Substitutions in a 64-residue minibinder against a response regulator receiver domain

Target, a response regulator receiver domain-containing protein from Methylobacteriaceae: MSDKRTVLVVEDEEMLLSAVSMEFEDAGYDVLCAATAEEAYDLLRGRAKVDLLFTDIRLPGQLDGWDLAERARALQPALPVIYVTGYSAEEPRQVAESVLVMKPYRMAAIIDVARRLGVG
Starting binder, a minibinder of 64 residues: QLFFRFFEEFAEEREEFGEEEFREILRDWREIFKRLMRRMMKSGKAREEDLEEMEKLFEEAMKR

A model of the two together, with the target as the first chain:
């Protein structure tokens, strides 16, 4: 039985999703992937536990990353969340004790944040 | 097309960074995507031409 922490990676661009997932896997995490907030939410509902939500804010479909994190916290009140965002003048809607990272980011910085949030 | 939004977002943010910092972040991502591409080529999910196209895109981004 694996004792690895699990990261749900939510990113709609296929190559970036694959690259981020590979980097988390290489850092010792199990990874679940979703291209939309709706898909990610379905995974969260069907899983025993996700240890970290990593999500882009702008996503296709009806829900964005803000909406996703709120719904995820309704299921798992203490779920660690990392958001990534581009240069947008949007007002933040962060869930409590989450981290917002500006694009472009370094994956090493993301892994450091995950560890500081107690995930791995 | 491959990487279309990634490079668009990079271009939009170029003015917000110092030239050195921007290039270092690009170099980090270039190496990550190279590793990904090589793994995809071994599994038959990508071709040498895809890697070559990716390298050209990173070279162009670094020139700006």
């Amino acid at each position: 039985m694996s004792d690895k922490r699990t990261v749900l990676v939510v990113e709609d661009e296929e190559m970036l999703l694959s690259a981020v997932s590979m980097e988390f896997e290489d850092a010792g995490y199990d990874v679940l992937c979703a291209a939309t907030a709706e898909e990610a939410y379905d995974l969260l509902r069907g899983r025993a536990k996700v240890d970290l939500l990593f999500t882009d804010i702008r996503l296709p479909g009806q829900l964005d990353g803000w909406d996703l994190a709120e719904r995820a916290r309704a299921l798992q009140p203490a779920l660690p969340v990392i958001y990534v965002t581009g240069y947008s003048a949007e007002e933040p809607r962060q869930v409590a004790e989450s981290v917002l990272v500006m694009k472009p980011y370094r994956m090493a910085a993301i892994i450091d944040v995950a560890r500081r949030l107690g995930v791995g | 097309q491959l990487f279309f939004r990634f490079f668009e977002e990079f271009a939009e943010e170029r003015e917000e960074f110092g030239e050195e910092e921007f290039r270092e972040i690009l170099r980090d991502w270039r190496e990550i995507f190279k590793r990904l591409m090589r793994r995809m080529m071994k599994s038959g999910k990508a071709r040498e031409e895809d890697l070559e196209e990716m390298e050209k895109l990173f070279e162009e981004a670094m020139k700006r």

Receiver domains are signalling modules typically controlled by phosphorylation of an aspartate. The site studied here combined a largely nonpolar helical surface (target Met15, Leu16, Ala19, Val20, Met22 and Met107, with Ser18, Glu23 and Asp26 nearby) and a loop region containing target Gly86, Tyr87, Lys103, Pro104, Tyr105 and Arg106. In the starting model, binder helix 2 covered the helical surface through Trp29, Ile32, Phe33 and Leu36, while Arg35 and Arg39 formed salt bridges with target Glu23 and Asp26. Binder helix 1 and the loop after it faced the target loops through Glu9, Phe10, Glu13, Glu16 and Phe17. All structures were modelled, and every verdict on binding came from a computed estimate of the interface, not from an experiment. Each mutant was compared with the best design so far, which at the outset was the starting binder.

The first mutant combined p.Leu2Arg, in the N-terminal loop, with p.Glu9Gln, in helix 1. Leu2 had packed against target Met15; Glu9 had formed a salt bridge with target Lys103 but also lay near the like-charged target Asp56. If both substitutions were introduced, the predicted verdict for binding was no change, and the starting binder was retained. Arg2 still packed against Met15, and Gln9 kept Lys103 through a hydrogen bond. Losing the salt bridge may have been offset by removing a negative charge from near Asp56.

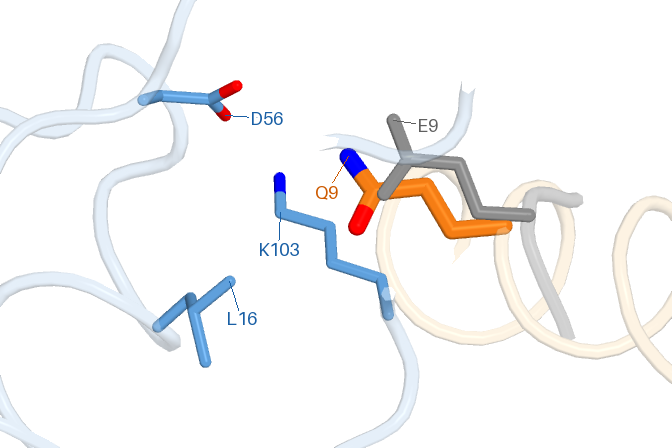
Close-up of p.Glu9Gln, with the old side chain in gray, the new one in orange and target Leu16, Asp56 and Lys103 in blue. Each close-up shows one of several predicted models, with close polar atoms joined by dashes; some don't hold up in repeat predictions, and the text doesn't count them.

The next mutant carried p.Ile32Val and p.Leu36Arg, both in helix 2. Ile32 had packed on target Ala19, Glu23 and Met107, and Leu36 on target Ser18, Ala19 and Met22. The Ile32Val/Leu36Arg variant was a large drop, predicted to bind the target far worse, and it was not carried forward. Val32 kept only Glu23, whereas Arg36 still lay against the same patch and added a hydrogen bond to Ser18. The likely reason was the cost of placing a charged side chain against a mostly nonpolar surface, although the smaller Val32 may have contributed.

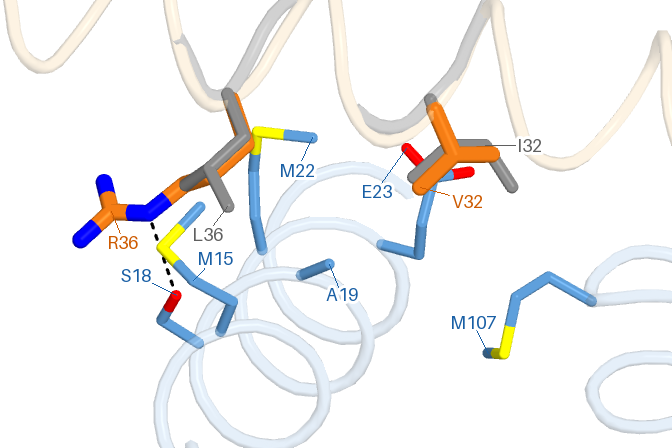
Close-up of p.Leu36Arg and p.Ile32Val with target Met15, Ser18, Ala19, Met22, Glu23 and Met107.

Another mutant paired p.Phe3Asn with p.Glu13Gln. Phe3, in the N-terminal loop, had packed on target Met15. Glu13, in helix 1, had packed on target Tyr87 and Pro104, and its side chain had hydrogen-bonded to the backbone of Tyr87. According to the structural model, the pair left predicted binding unaffected, so the starting binder remained the best design so far. Asn3 made only marginal contact with target Glu13, while Gln13 stayed on Pro104 and hydrogen-bonded to the backbone of Gly86 instead. Glutamine can still hydrogen-bond without carrying a charge, which probably helped it substitute for glutamate.

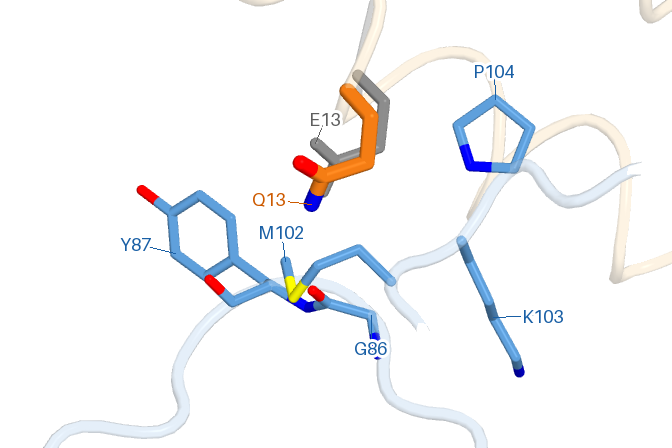
Close-up of p.Glu13Gln with target Gly86, Tyr87, Met102, Lys103 and Pro104.

Helix 2 was altered again by p.Trp29Phe and p.Arg35Tyr. Trp29 had packed on target Leu16, Tyr105 and Met107, with its side chain hydrogen-bonded to the backbone of Tyr105; Arg35 had packed on target Met22 and paired with Glu23. Following these substitutions, the binder was predicted to bind the target far less tightly, and the mutant was set aside. The model did not place it reliably, so its new contacts could not be interpreted. Phenylalanine cannot make tryptophan's side-chain hydrogen bond and tyrosine cannot replace arginine's positive charge, but the two effects were not separated.

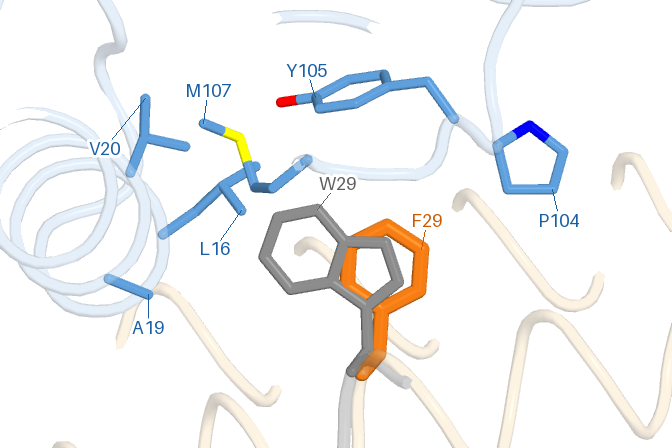
Close-up of p.Trp29Phe, the variant laid onto the earlier design's pose, with target Leu16, Ala19, Val20, Pro104, Tyr105 and Met107.

The mutant that followed joined p.Arg5Tyr in helix 1 to p.Met40Val in helix 2. Arg5 had formed a salt bridge with target Asp12, and Met40 had packed on target Met15. Applied to the best design so far, the pair disfavored predicted binding, and the starting binder was kept. Tyr5 packed on target Glu13, Val40 had no steady contact with the target, and unchanged Glu9 lost its contacts with Lys103. Phe10 gained contacts with Leu16, Lys103 and Tyr105, evidently without compensating. The shorter valine may have left Met15 less well covered, though Tyr5 could also have been responsible.

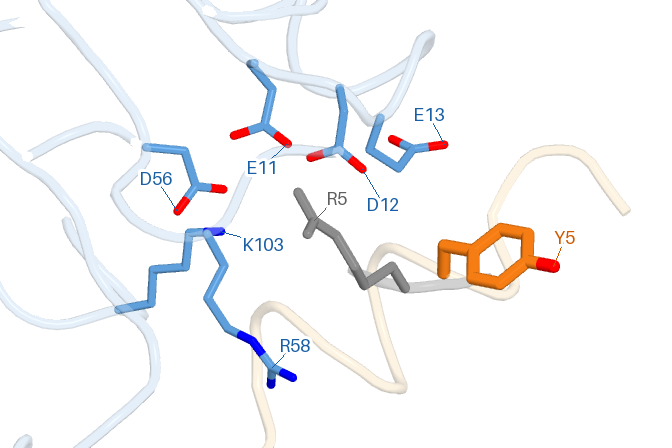
Close-up of p.Arg5Tyr with target Glu11, Asp12, Glu13, Asp56, Arg58 and Lys103.

Positions 3 and 36 were then changed together, as p.Phe3Tyr and p.Leu36Val. In the best design so far, Phe3 packed on target Met15, and Leu36 on Ser18, Ala19 and Met22. The outcome of the pair for predicted engagement of the target was a loss, and neither substitution was retained. Tyr3 had only slight contact with Glu13 and Met15. Val36 still reached Ser18, Ala19 and Met22 and added Met15, while Arg35 and Arg39 gained salt bridges with target Asp26 and Glu25. The contacts therefore did not account for the loss; valine's smaller side chain may have filled the patch less well.

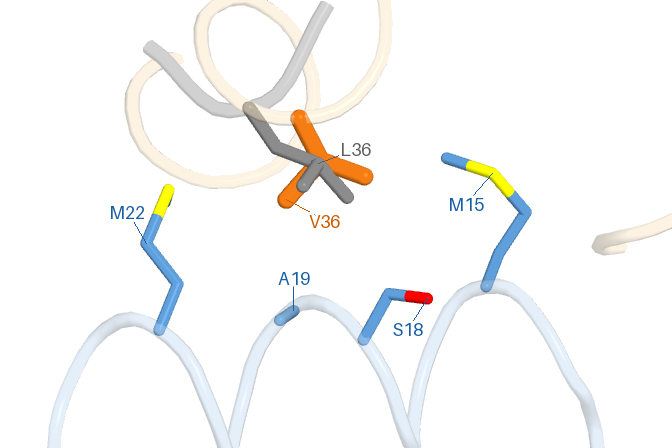
Close-up of p.Leu36Val with target Met15, Ser18, Ala19 and Met22.

A further mutant carried p.Phe10Trp in helix 1 and p.Arg39Lys in helix 2. Phe10 had packed on target Pro104; Arg39 had packed on Met22 and formed a salt bridge with Asp26. If these substitutions were introduced, the predicted verdict for binding was again no change, and the starting binder stayed in place. Trp10 spread over Lys103, Pro104 and Tyr105, whereas Lys39 kept Met22 but lost the Asp26 pairing. The broader aromatic surface may have balanced the lost salt bridge.

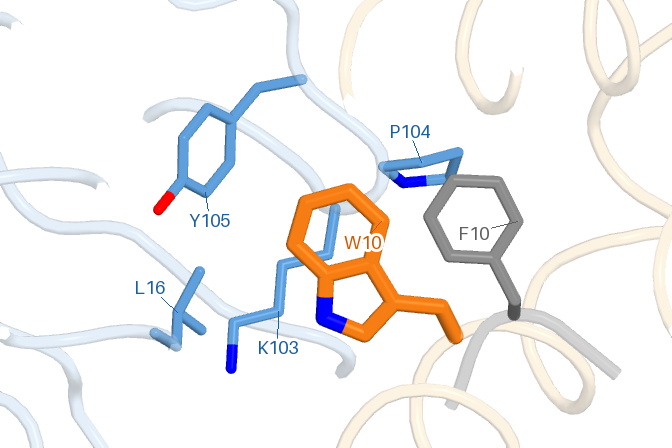
Close-up of p.Phe10Trp with target Leu16, Lys103, Pro104 and Tyr105.

In helix 1, p.Arg5Gly was combined with p.Glu13Gln. Arg5 had paired with target Asp12, while Glu13 had touched Tyr87 and Pro104 and hydrogen-bonded to the Tyr87 backbone. The Arg5Gly/Glu13Gln variant brought no predicted gain and no loss, so the best design so far did not change. Gly5 hardly met the target, and neighboring Phe6 lost its backbone hydrogen bond to target Glu13 and its packing on Leu16. Gln13 packed on Lys103 and Pro104 and hydrogen-bonded to the Gly86 backbone. The salt bridge from Arg5 thus appeared dispensable in this setting.

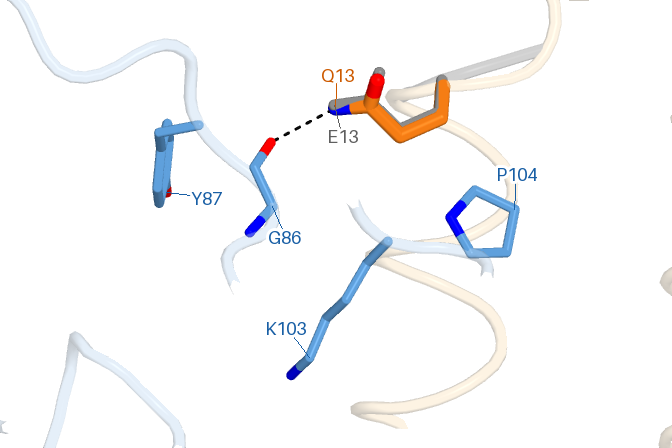
Close-up of p.Glu13Gln with target Gly86, Tyr87, Lys103 and Pro104.

Two tryptophans entered helix 1 in the mutant with p.Phe10Trp and p.Glu13Trp. They replaced a phenylalanine on target Pro104 and a glutamate that contacted Tyr87 and Pro104. According to the structural model, the double substitution left predicted binding unaffected, and it was not adopted. Trp10 packed on Lys103, Pro104 and Tyr105, and Trp13 on Gly86, Tyr87, Lys103 and Pro104. The added aromatic surface may have been offset by the loss of Glu13's hydrogen bond.

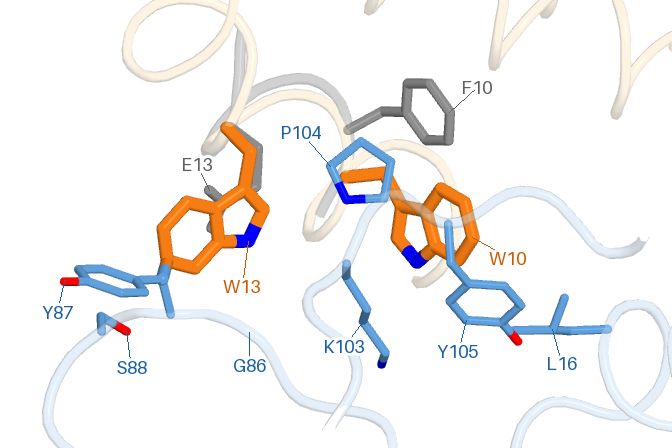
Close-up of p.Glu13Trp and p.Phe10Trp with target Leu16, Gly86, Tyr87, Ser88, Lys103, Pro104 and Tyr105.

The same face of helix 1 was altered by p.Glu13Gln and p.Glu16Tyr. Glu13 had its contacts with Tyr87 and Pro104, and Glu16 had packed on Tyr87. Following this pair, the binder was predicted to bind the target more tightly, and the mutant became the best design so far. Gln13 packed on Gly86, Tyr87, Lys103 and Pro104 and kept the hydrogen bond to the Tyr87 backbone; Tyr16 packed on Tyr87. An aromatic ring beside target Tyr87 was a plausible source of the gain, since Gln13 had brought none in its earlier pairings, but Tyr16 was not tested alone.

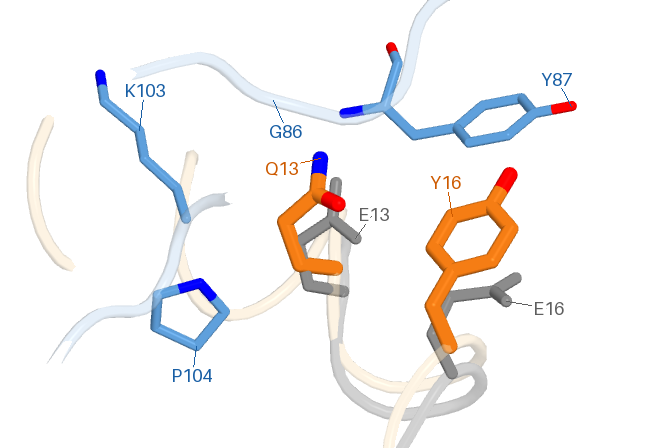
Close-up of p.Glu13Gln and p.Glu16Tyr with target Gly86, Tyr87, Lys103 and Pro104.

On this new background, p.Phe3Asn was combined with p.Phe7Ile. Phe3 packed on target Met15, while Phe7, in helix 1, had no steady contact with the target. Applied to the best design so far, the pair favored predicted binding, and both substitutions were carried forward. Asn3 only grazed Glu13 and Met15, and Ile7 remained without steady contact. Nearby, Phe6 gained packing on Glu13 and Met15 but lost its backbone hydrogen bond to Glu13, and Arg5 lost its pairing with Asp12. These mixed changes did not clearly explain the improvement or show which substitution mattered.

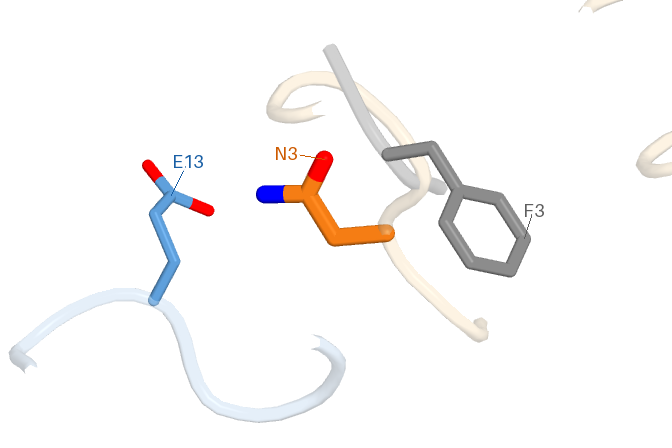
Close-up of p.Phe3Asn, the old binder laid onto the new pose, with target Glu13.

The updated binder next received p.Leu2Pro and p.Glu9Lys. Leu2 packed on target Met15, and Glu9 now lay near the like-charged target Glu13. The outcome of the pair for predicted engagement of the target was no change, and the previous design was kept. Pro2 still packed on Met15. Lys9 formed a salt bridge with target Glu13, as expected from its opposite charge, yet this brought no overall benefit.

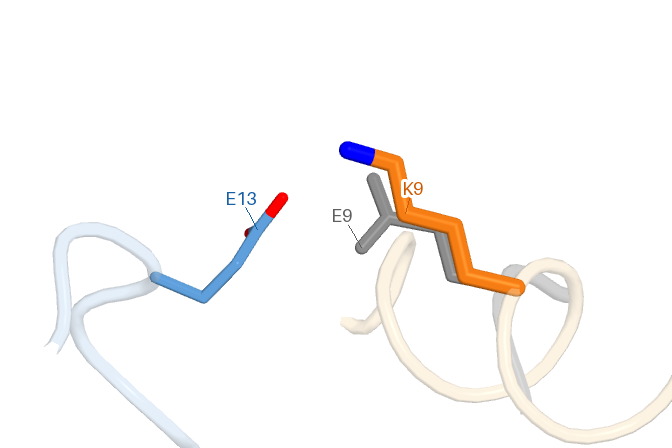
Close-up of p.Glu9Lys with target Glu13.

The following mutant contained p.Arg5Gly and p.Phe17Tyr. Arg5 now formed a salt bridge with target Glu13, and Phe17, in the loop between the helices, packed on Lys103 and Pro104. If the two were introduced, the predicted verdict for binding was no change, and they were not carried forward. Gly5 had no steady contact. Tyr17 packed on Met102 and Pro104, and its side chain hydrogen-bonded to the backbone of Lys103 and Pro104. Those polar contacts may have compensated for the missing salt bridge.

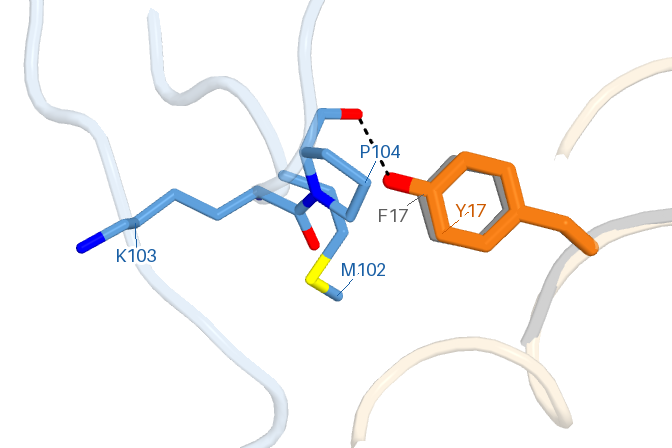
Close-up of p.Phe17Tyr with target Met102, Lys103 and Pro104.

Positions 10 and 13 were revisited with p.Phe10Trp and p.Gln13Met. Phe10 packed on target Leu16 and Pro104; Gln13 packed on Gly86, Lys103 and Pro104 and hydrogen-bonded to the Tyr87 backbone. The Phe10Trp/Gln13Met variant showed no predicted gain or loss, leaving the best design so far in place. Trp10 kept the same two contacts, and Met13 packed on Gly86, Met102 and Pro104. Nonpolar packing by methionine may have made up for the lost hydrogen bond.

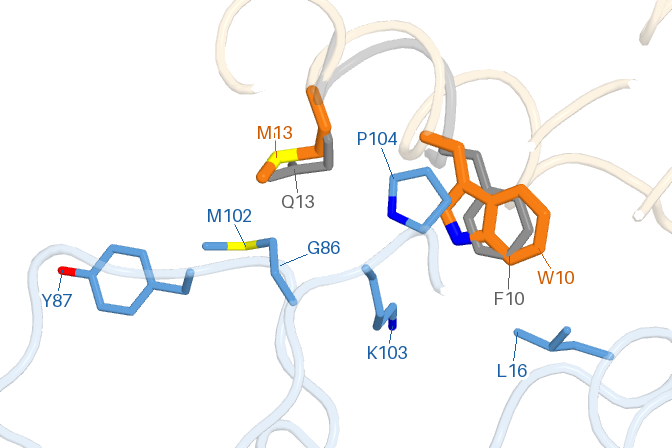
Close-up of p.Gln13Met and p.Phe10Trp with target Leu16, Gly86, Tyr87, Met102, Lys103 and Pro104.

Helix 2 was then changed by p.Asp28Ser and p.Leu36Ile. Asp28 formed a salt bridge with target Arg106, and Leu36 packed on Ser18, Ala19 and Met22. According to the structural model, the pair decreased predicted binding to the target, and it was discarded. Ser28 made little contact with Arg106, Ile36 no longer packed on Ser18, and unchanged Trp29 lost Val20. Loss of the charge pairing and a poorer fit of the differently branched isoleucine were both possible causes.

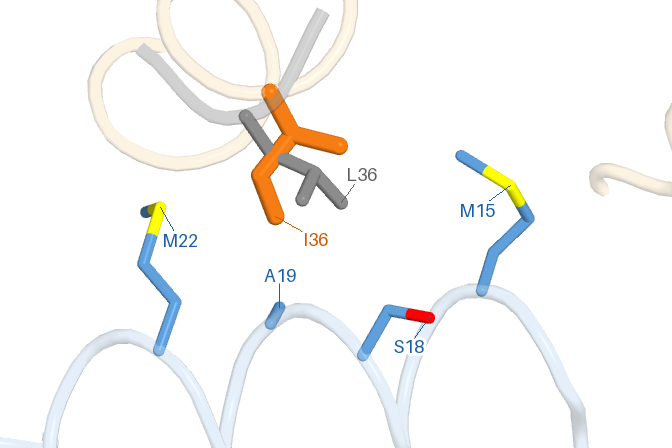
Close-up of p.Leu36Ile with target Met15, Ser18, Ala19 and Met22.

A mutant with p.Glu9Tyr and p.Tyr16Phe returned to helix 1. Glu9 lay near the like-charged target Glu13, and Tyr16 packed on target Tyr87. Following these substitutions, the binder was predicted to bind as tightly as the best design so far, which was retained. Tyr9 packed on Lys103, and Phe16 kept the contact with Tyr87. The hydroxyl group of Tyr16 therefore seemed unnecessary, at least alongside Tyr9.

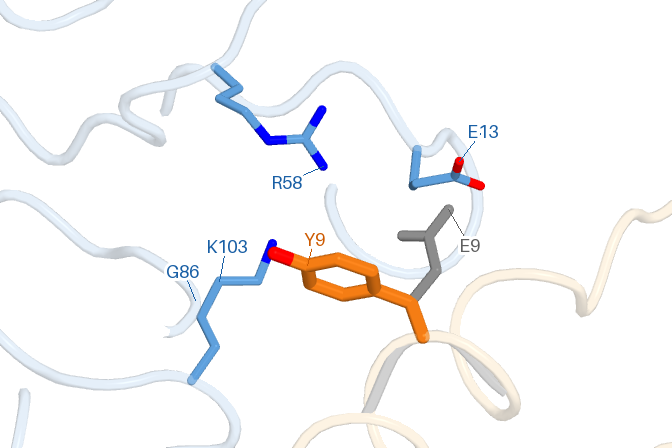
Close-up of p.Glu9Tyr with target Glu13, Arg58, Gly86 and Lys103.

The next pair, p.Phe33Tyr and p.Met37Phe, lay in helix 2. Phe33 packed on target Met15, Leu16 and Ala19, while Met37 made only light contact with Met15. Applied to the best design so far, the pair disfavored predicted binding and was rejected. Tyr33 packed on Met15 and Ala19 and hydrogen-bonded through its side chain to the backbone of Met15 and Leu16; Phe37 packed on Met15. Trp29 again lost Val20. Placing a polar hydroxyl in this nonpolar region may have outweighed the new hydrogen bonds, but Phe37 could not be excluded as the cause.

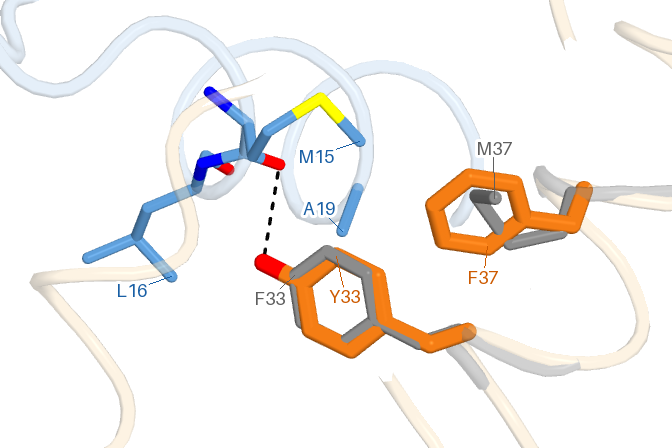
Close-up of p.Phe33Tyr and p.Met37Phe with target Met15, Leu16 and Ala19.

One more mutant joined p.Leu36Ile to p.Arg39Lys. Leu36 packed on target Ser18, Ala19 and Met22, and Arg39 packed on Met22 and formed a salt bridge with Asp26. The outcome of the pair for predicted engagement of the target was a loss, and the previous design stood. Ile36 kept Ala19 and Met22 but not Ser18, and Lys39 made little contact with Met22 and no longer paired with Asp26. Trp29 lost Val20 and Ile32 lost Met107. Poorer packing by Ile36 was a reasonable inference, because Lys39 had been tolerated earlier, though in a different background.

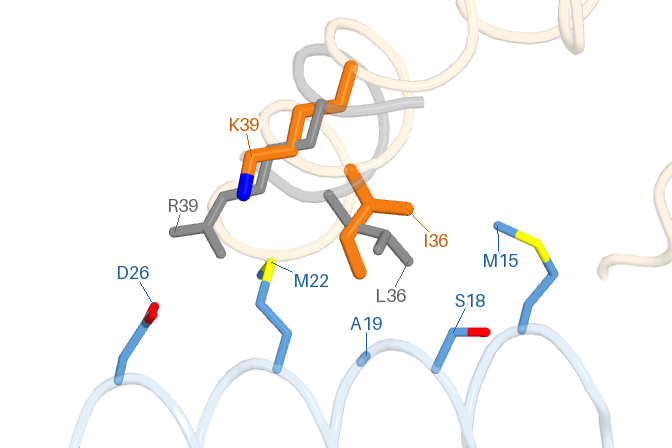
Close-up of p.Leu36Ile and p.Arg39Lys with target Met15, Ser18, Ala19, Met22 and Asp26.

The best design overall therefore differed from the starting binder by p.Phe3Asn, p.Phe7Ile, p.Glu13Gln and p.Glu16Tyr, and it was predicted to bind better than that binder.

Final binder: QLNFRFIEEFAEQREYFGEEEFREILRDWREIFKRLMRRMMKSGKAREEDLEEMEKLFEEAMKR

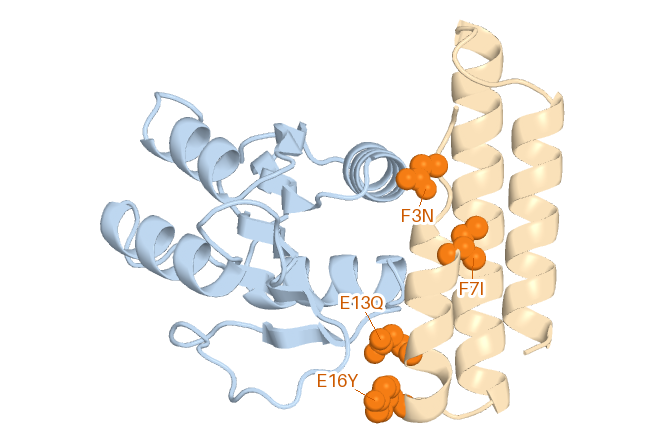
The whole final complex, with the target in pale blue, the binder in pale orange and the side chains that differ from the start as orange spheres.

Taken together, the predictions favored a binder whose second helix covers the target's nonpolar helical surface. Leucine at position 36 had the most consistent support: arginine, valine and isoleucine each appeared only in mutants predicted to be worse, although always with a partner substitution. The predictions also favored keeping Trp29 with Arg35, and Phe33 with Met37, but those pairs were never separated. Basic side chains at positions 35 and 39 suited target Glu23 and Asp26; lysine at 39 was tolerated in one pairing but not in another. Asp28 matched the positive charge of target Arg106, although its own importance remained unresolved.

Facing the target loops, the predictions favored an aromatic residue at position 16 beside target Tyr87, with tyrosine and phenylalanine apparently interchangeable. Position 10 accepted phenylalanine or tryptophan near Pro104, and position 17 accepted phenylalanine or tyrosine. Position 13 was permissive, accommodating glutamate, glutamine, tryptophan and methionine. Positions 2 and 9 also tolerated varied chemistry, and glycine at position 5 was neutral in both pairings, so a salt bridge there did not appear essential. Asparagine at position 3 was compatible with the best predictions, but its separate contribution was unknown. The main things to avoid were a charge at position 36, smaller or differently branched replacements for its leucine, and the untangled but unfavorable combinations at 29 with 35, 33 with 37, and 5 with 40. New contacts alone were a poor guide, since several mutants gained them without any predicted improvement.